# Designing a minibinder against an aminopeptidase P family protein

The target was an aminopeptidase P family protein from Nitrososphaerota.

Target sequence: MSRINKLIELIDEVNLSSMIITSPANIFYFTGYMGPGFLYIPVDGKIQLYVYPLDYNVAETYCNVKDIEIVKLRLTSGIVDVLRSIAENYRRRVGFDKLEVEQYLRAKEYVEELKPSSELTWKLRMIKEGEEIERIKKAAEITSRCMELASEIIDEGVKESEVKAEILEEMMELGSWGPAAPPIIASGPKSALPHGGPGDRQFQKGDVVVVDISAVYEGYCADMTRTYYVGSNPPEEIQKVYQLVYEAKSLVEEGAKSWLLASSIDEVARSKIASQGYGDYFTHGLGHGIGIEIHEPPRINPVSQEMLQENYVITIEPGIYLPRRFGVRIEDTFMVERDSLIKLTSSPYDFTLY

Starting binder, 93 residues: GVDINKFYNLILKLIDKLLNVDMDDKLKVALIVFEFYQEFADLYYEVPKEEIPDVLKKLIDFVKNYIEEHKDKLSEEQIKILEKVVIAPENML

Predicted structure:
């Protein structure tokens, strides 16, 4: 059954007459078209992809659904105008994945109900199909090879920006669409900033270096982080913190599988880190879902009520960040299976590069 | 069928471990809960798909009744852990 037909069943089950899809990721998921526009999916009637004239030929070329009408918008028209024209007598109950607040406030006047319904799309996207998994595996392979390259070029005197440039070149040469987010190369005190910071440092002996890379392959992402030390003999606390992050990750990845509660696997990693006195420095959730978007449900954090299910794809990424000193994060992308996790990203965990 | 007593015994095993652990040892508590979910998942996959709603309802009732009958023996933290055991099954129903 097609993805759109599955969505139509979900729309009907919650007593909506139709759904408007505006998220580029969802439009891509349902149509193969990556670009601006919005998708109208009625329970009964013609499925319509609305695009502005400059995007019409791209949509026609890449849309892979044969029963969809591609409709040119007038330059002065938008989603509110379309909803007004399809709401014949203000009796329609319309779901949507995303609307700007001002669009919502204007559009709700033309329909009986305008209901946030993004959960319907996530029911489909969270469980990856075989073709999606193949694209994510390729993205993971590219990401992993970029991490190997980073490990080979990080050395005293090299700039963070030089590593970033080499990574970006390599992923493009390997067939990536580019990074899902700007690569993070965060050295020395900047490694204590989970997303890095401004400026371009040269690596110095004694620097801890966090490298976070995410490649896109044919619309799908993988995500990976490694942490390195510039030198051969890290001070005792730096080695202890690295080992603790590694052990926290290992406890989870070796035992997690389908049907585990996401908050329980976060708690394993978090309590392991806390047991050595570093709990206050693990300042984010353990992980998240990943697919077309780098951050998707489920969230894997202390309050998550999500169960892991077969063919979810998730990250596991514990970290410890000591303000103005150094930080460590180790991350891989995994496919959830019945009896285990399957690691999709691969790179050595050697902390010292020498 | 599924032998529902395997699930009840697994829940009782969890409860026994929680009653005998230092609840301030947060790592050990987390590992007890983690092990419970690993074993629960193994049993869950033995249940025919058509029987899953009935099995989940029975497990929810079992846990809720146990908490109600044994409140005096359980700490607030232990009760919260047991309540989490029913959250995901309730969401699936």
């Amino acid at each position: 059954m097609s993805r759109i037909n599955k969505l139509i069943e979900l729309i009907d089950e919650v007593n909506l007459s139709s759904m408007i899809i505006t998220s580029p990721a969802n439009i891509f998921y349902f149509t193969g078209y990556m670009g601006p526009g919005f998708l109208y999916i009625p329970v009964d009637g013609k499925i319509q992809l609305y695009v502005y004239p400059l995007d019409y030929n791209v949509a026609e070329t890449y849309c892979n659904v044969k029963d969809i009408e591609i409709v040119k918008l007038r330059l002065t028209s938008g989603i509110v105008d379309v909803l007004r024209s399809i709401a014949e007598n203000y009796r329609r109950r319309v779901g949507f994945d995303k609307l700007e607040v001002e669009q919502y406030l204007r559009a709700k006047e033309y329909v009986e109900e305008l209901k946030p319904s993004s959960e319907l799309t996530w029911k489909l996207r969270m469980i990856k199909e075989g073709e999606e998994i193949e694209r994510i595996k390729k993205a993971a392979e590219i990401t992993s090879r970029c991490m190997e390259l980073a490990s080979e070029i990080i050395d005293e005197g090299v700039k963070e920006s030089e590593v970033k440039a080499e990574i970006l070149e390599e992923m493009m040469e390997l067939g990536s669409w580019g990074p899902a987010a700007p690569p993070i190369i965060a050295s020395g005190p900047k490694s204590a900033l989970p997303h890095g910071g401004p400026g371009d440092r040269q690596f110095q002996k004694g620097d801890v270096v966090v490298v976070d890379i995410s490649a896109v392959y044919e619309g799908y992402c993988a995500d990976m982080t490694r942490t390195y030390y510039v030198g051969s003999n890290p001070p005792e606390e730096i080695q202890k913190v690295y080992q603790l992050v590694y052990e926290a990750k290992s406890l989870v990845e070796e035992g997690a599988k389908s049907w585990l509660l996401a908050s329980s696997i976060d708690e394993v990693a978090r309590s392991k880190i806390a047991s050595q006195g570093y709990g206050d420095y693990f300042t984010h959730g353990l992980g998240h879902g990943i697919g077309i978007e780098i951050h998707e449900p489920p969230r894997i954090n202390p309050v998550s009520q999500e169960m892991l299910q077969e063919n979810y794809v998730i990250t596991i990424e514990p970290g410890i960040y000591l303000p103005r000193r150094f930080g460590v994060r180790i991350e891989d992308t995994f496919m959830v299976e019945r009896d285990s996790l399957i690691k999709l990203t691969s790179s050595p965990y050697d902390f010292t590069l020498y | 069928g599924v032998d529902i007593n395997k699930f009840y015994n697994l829940i009782l095993k969890l409860i026994d471990k929680l009653l005998n652990v230092d609840m301030d040892d947060k790592l050990k508590v987390a590992l007890i809960v983690f092990e419970f979910y690993q074993e629960f998942a193994d049993l869950y996959y033995e249940v025919p798909k058509e029987e899953i709603p009935d099995v989940l309802k029975k497990l929810i009732d079992f846990v809720k009744n146990y908490i109600e009958e044994h409140k005096d023996k359980l700490s607030e933290e232990q009760i919260k852990i047991l309540e989490k055991v029913v959250i995901a099954p309730e969401n699936m129903l």

Every structure and outcome below came from computational prediction, and no affinity was measured.

## Design 1: L27M+F40Y

Both mutations fell in helix 2 of the binder. L27 rested against S271 and K272 in a target helix, while F40 lay against the target's loop residue W259.

L27M+F40Y was predicted to weaken binding, so the starting design remained the current lead. M27 and Y40 kept the same partners, but the binder's Y45 lost its packing against target S258. A more flexible chain at 27 or an added hydroxyl at 40 may have been unfavorable, though the two effects could not be separated.

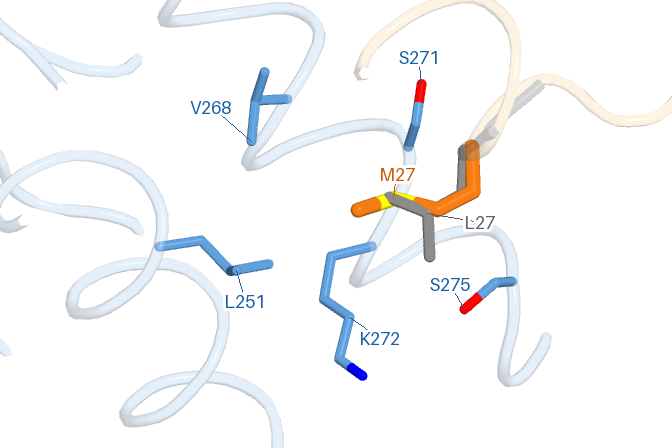
Close-up of L27M near target L251, V268, S271 and K272, with the old side chain in gray, the new one in orange and target residues in blue. Here and below, any dashes link polar atoms that lie close in one sampled model; only those that persist from model to model count as bonds in the text.

## Design 2: L27F

This mutation put an aromatic ring in place of the binder's L27, the leucine touching target S271 and K272.

Relative to the current lead, L27F made the modelled interaction neither stronger nor weaker, and it was not kept. F27 retained both partners and also reached target L251. The site apparently had room for a larger hydrophobic group but offered little reward for it.

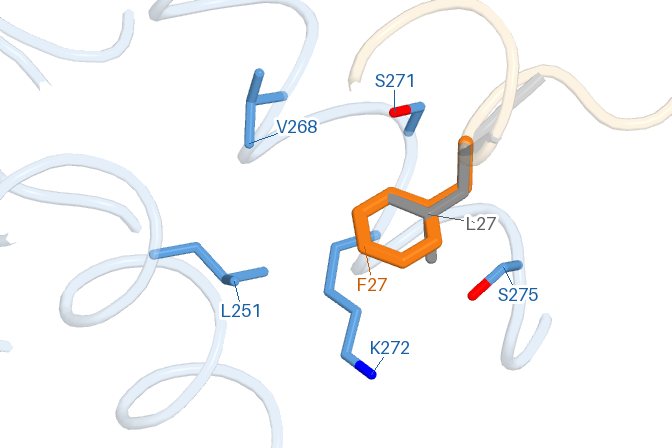
Close-up of L27F with target L251, V268, S271, K272 and S275.

## Design 3: K84R

K84, in binder helix 4, leaned against the target's loop residue L261. Arginine preserved its positive charge while extending its reach.

After K84R, predicted affinity was on a par with the current lead, which stayed in place. R84 still touched L261 and formed a salt bridge with target E267. Surface salt bridges often gain little, because both charges must give up some contact with water, and that may have applied here.

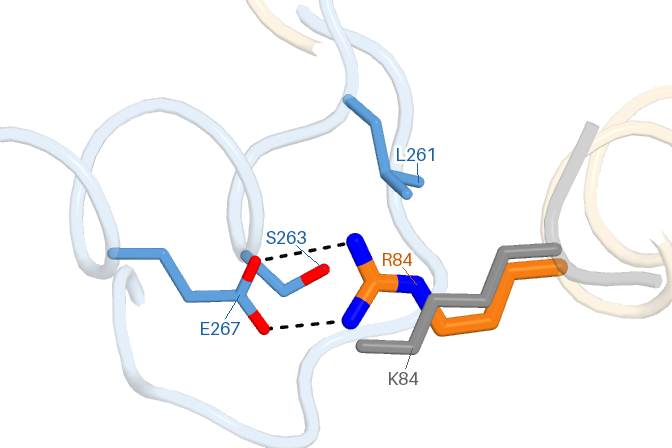
Close-up of K84R with target L261, S263 and E267.

## Design 4: F34M+A88G

F34, in binder helix 2, sat against a largely nonpolar patch formed by target G255, A256, L260 and V268. A88, in helix 4, touched target M307.

F34M+A88G improved predicted binding and became the current lead. M34 kept G255, L260 and V268 but let go of A256, and G88 only grazed target W259 and M307. Elsewhere, the binder's Q38 gained packing against target K257, and its N91 formed a hydrogen bond to the backbone of target Q305.

A flexible methionine and the removal of a methyl group may have let the two helices settle more comfortably onto the target. Neither mutation was tested alone, so the credit belonged to the pair.

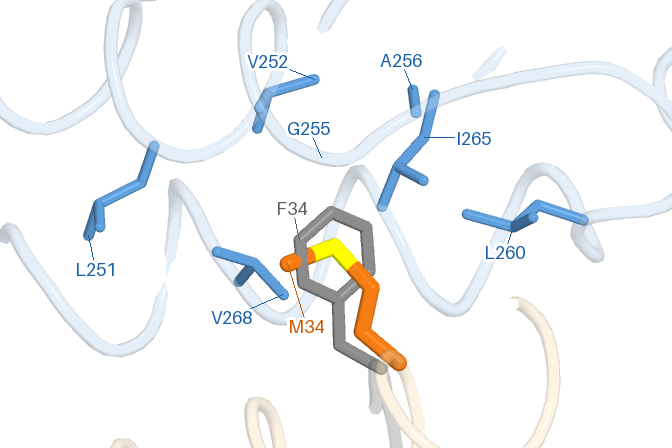
Close-up of F34M with target G255, A256, L260, I265 and V268.

## Design 5: K13S

K13 lay in binder helix 1 and had no lasting contact with the target.

Compared with the current lead, K13S left the computed interaction about as strong as before, and it was dropped. S13 also stayed clear of the target, which probably explained why losing a long, charged side chain mattered so little.

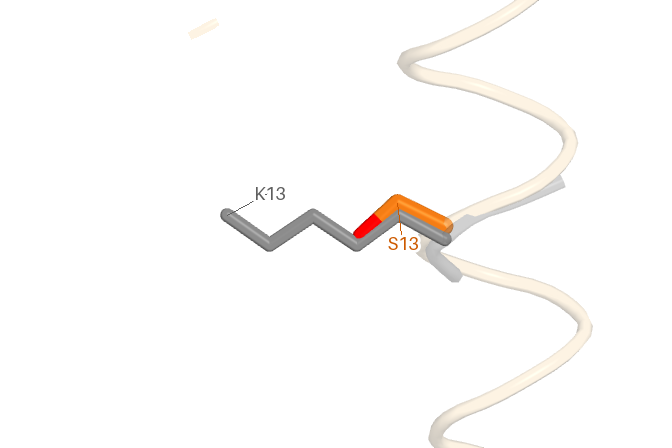
Close-up of K13S, with no target residue near enough to be drawn.

## Design 6: M34W+Q38G

The binder's M34 touched target G255, L260 and V268. One helical turn along, Q38 hydrogen-bonded to the backbone of target G255, lay against target K257 and made a backbone hydrogen bond with that lysine.

After M34W+Q38G, the binder showed a large loss in predicted affinity, and the current lead was retained. W34 added target A256 and I265 to its partners, but G38 kept only the backbone bond with K257. The binder's Y45 also slipped off target S258, and its K84 off target L261.

The bulky indole may have pushed the helix out of position. Glycine, meanwhile, removed a hydrogen-bonding side chain and tends to destabilize helices. Either mutation, or both, could have caused the loss.

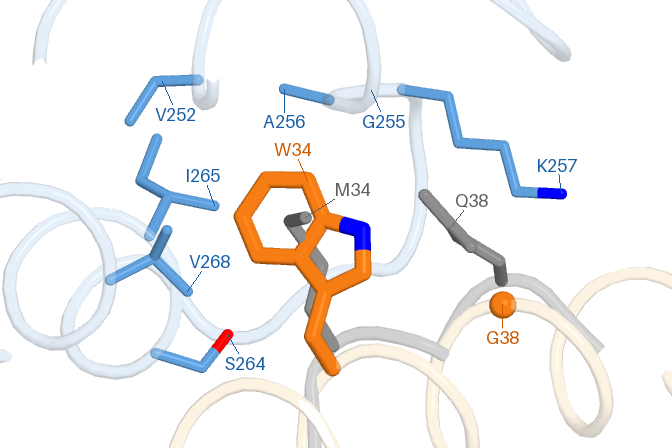
Close-up of M34W+Q38G with target G255, A256, K257, I265 and V268.

## Design 7: K13S+E90Q

K13S returned, this time with a mutation that neutralized E90 in binder helix 4. Neither original residue engaged the target consistently.

K13S+E90Q had essentially no effect on predicted binding and was not carried forward. S13 and Q90 likewise found no stable partner. Since K13S had been neutral alone, the charge at 90 also seemed unimportant.

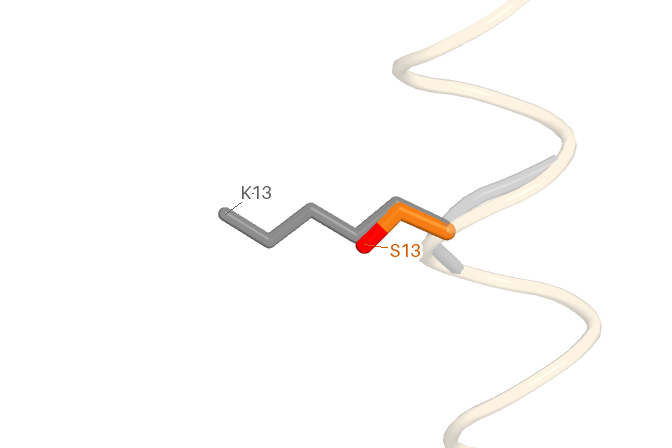
Close-up of K13S, with no target residue within drawing range.

## Design 8: I15V

I15, in binder helix 1, made no sustained contact with the target. Valine shortened it by one carbon.

Relative to the current lead, I15V made the predicted interaction neither stronger nor weaker, so I15 stayed. V15 remained off the interface, and such a modest trim probably left the binding face undisturbed.

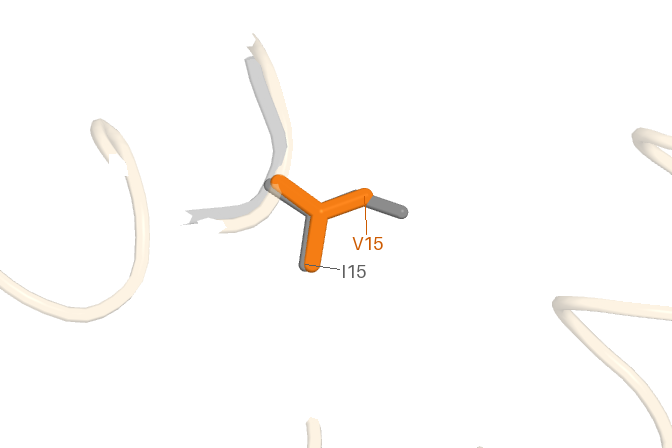
Close-up of I15V, with no target residue close enough to appear.

## Design 9: L27A

The binder's L27, still resting on target S271 and K272, was cut back to a methyl group.

After L27A, the binder was expected to have lower affinity than the current lead, and the leucine was kept. A27 touched only S271, and the nearby binder residue L31 lost its contact with target V268. Alanine probably offered too little nonpolar surface to keep this end of helix 2 well seated.

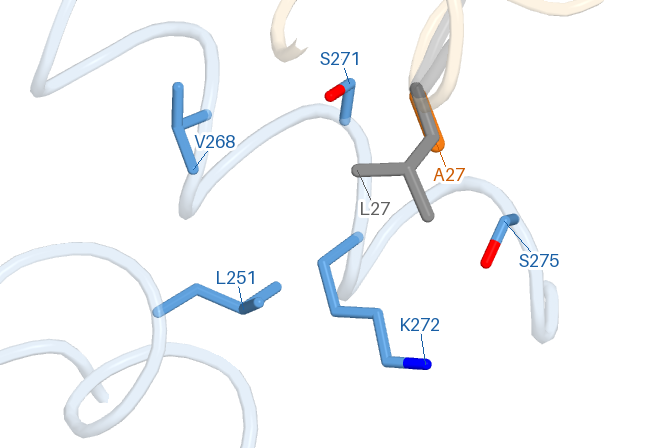
Close-up of L27A with target L251, V268, S271 and K272.

## Design 10: P89Y

P89, in binder helix 4, lay against the side chain of target W259.

P89Y improved binding in the prediction and became the current lead. Y89 itself made no persistent contact with the target. Instead, the binder's Q38 gained packing against target L260, and its Y45 gained hydrogen bonds to target W259 and E310 while giving up packing against S258.

The benefit therefore seemed indirect. Proline restricts the backbone and lacks an amide hydrogen, so replacing it may have relaxed helix 4 and allowed helix 2 to fit better. Whether tyrosine in particular was needed went untested.

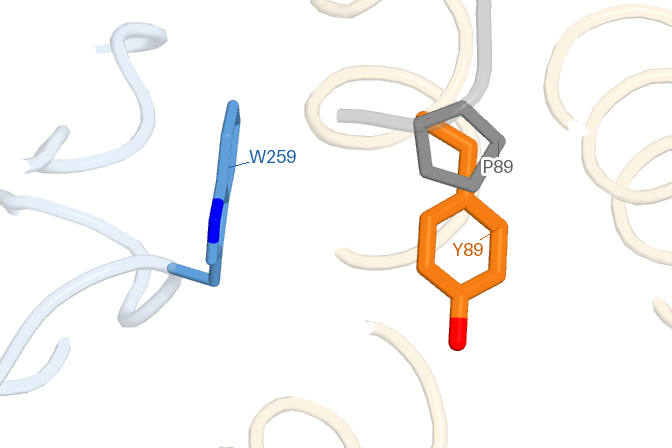
Close-up of P89Y beside target W259.

## Design 11: L27V

Here the binder's L27, in contact with target S271 and K272, was replaced by a shorter, branched side chain.

Against the current lead, L27V left the modelled interaction about equally strong, and it was not adopted. Like alanine, V27 touched only S271, so losing K272 was unlikely to be the whole reason for the L27A result. Valine may have supplied enough bulk to support the local packing, including L31 against target V268, although the two mutations were made on different leads.

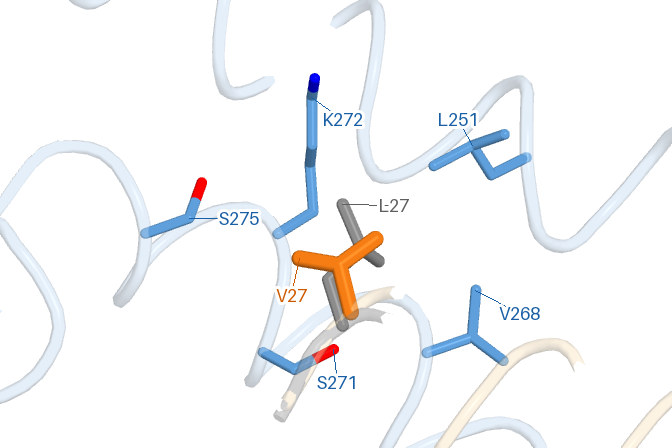
Close-up of L27V with target L251, V268, S271 and K272.

## Design 12: L31M

L31, in binder helix 2, made a hydrophobic contact with target V268.

After L31M, computed affinity roughly matched that of the current lead, which was unchanged. M31 kept V268, and the binder's K84 gained a hydrogen bond to the backbone of target P302 with no evident benefit. Leucine and methionine, both nonpolar and similar in size, appeared interchangeable here.

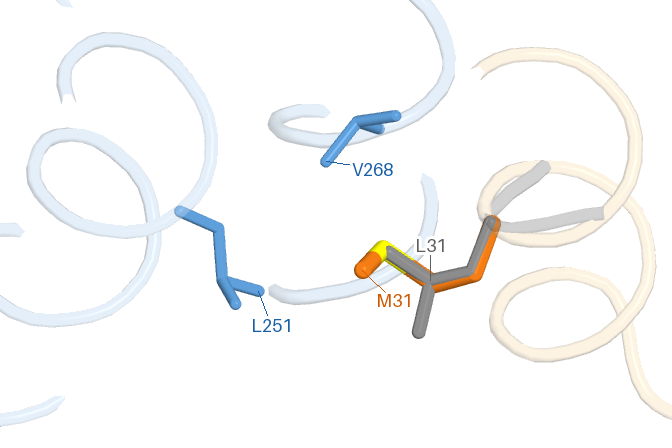
Close-up of L31M with target L251 and V268.

## Design 13: Y45Q

Y45, in binder helix 2, hydrogen-bonded to the target's loop residues S258, W259 and E310, and nestled against W259, E310 and R338.

Y45Q had no appreciable effect on predicted binding, so the tyrosine stayed. Q45 lost the original hydrogen bonds but still lay against W259 and R338, and it bonded to both the backbone and the side chain of R338. The new polar contacts plausibly made up for the old ones.

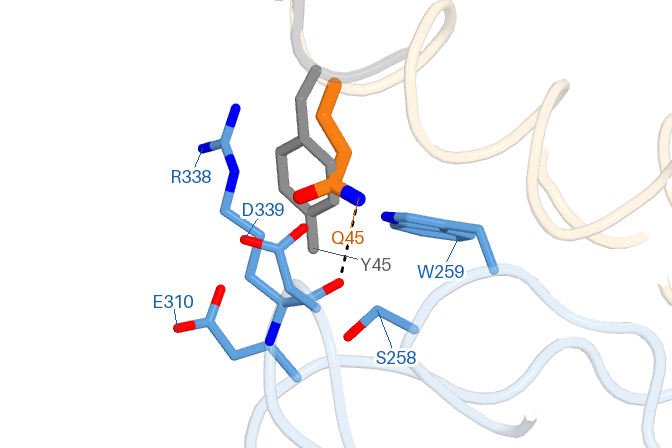
Close-up of Y45Q with target S258, W259, E310, R338 and D339.

## What the target wanted from a binder

The best design overall was design 10, which carried F34M+A88G+P89Y. Its interface was modelled with confidence, and it was predicted to bind far better than the starting design.

Final sequence: GVDINKFYNLILKLIDKLLNVDMDDKLKVALIVMEFYQEFADLYYEVPKEEIPDVLKKLIDFVKNYIEEHKDKLSEEQIKILEKVVIGYENML

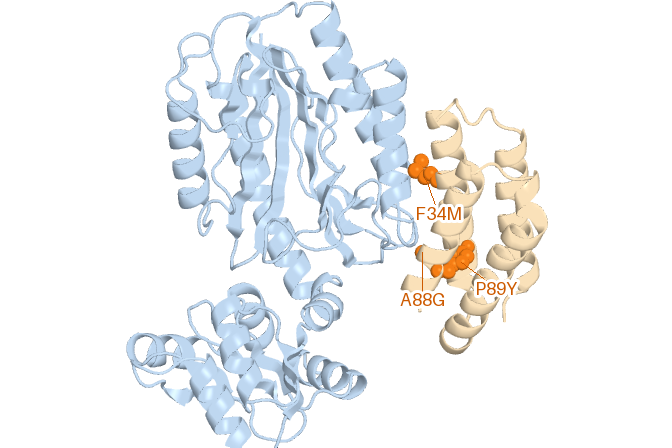
The whole final complex, with the target in pale blue, the binder in pale orange and the side chains that differ from the start as orange spheres.

Binder helix 2 carried most of the interface, beginning with L27, A30, L31 and M34 against the helical target surface around V268. The predictions favored nonpolar side chains here: leucine, valine or phenylalanine at 27, leucine or methionine at 31, and methionine at 34 when paired with G88.

Farther along, the favored design combined aromatic packing with polar contacts to the target's loops. Binder Q38 bonded to target G255 and K257, and position 45 accepted tyrosine or glutamine, both able to pack and hydrogen-bond. Three other binder residues were never varied: Y37 covered target L260, L261, S264 and M307, Y44 touched W259, and D42 formed a salt bridge with K257 despite lying near the like-charged D339.

Helix 4 added support, with binder I87 and N91 at target Q305 and binder M92 against target W259 and M307. In this helix the predictions favored tyrosine over proline at 89.

They disfavored alanine at 27, the pair L27M+F40Y and, most strongly, M34W+Q38G. Mutations away from the interface brought no predicted gain, and neither did an extra salt bridge from position 84.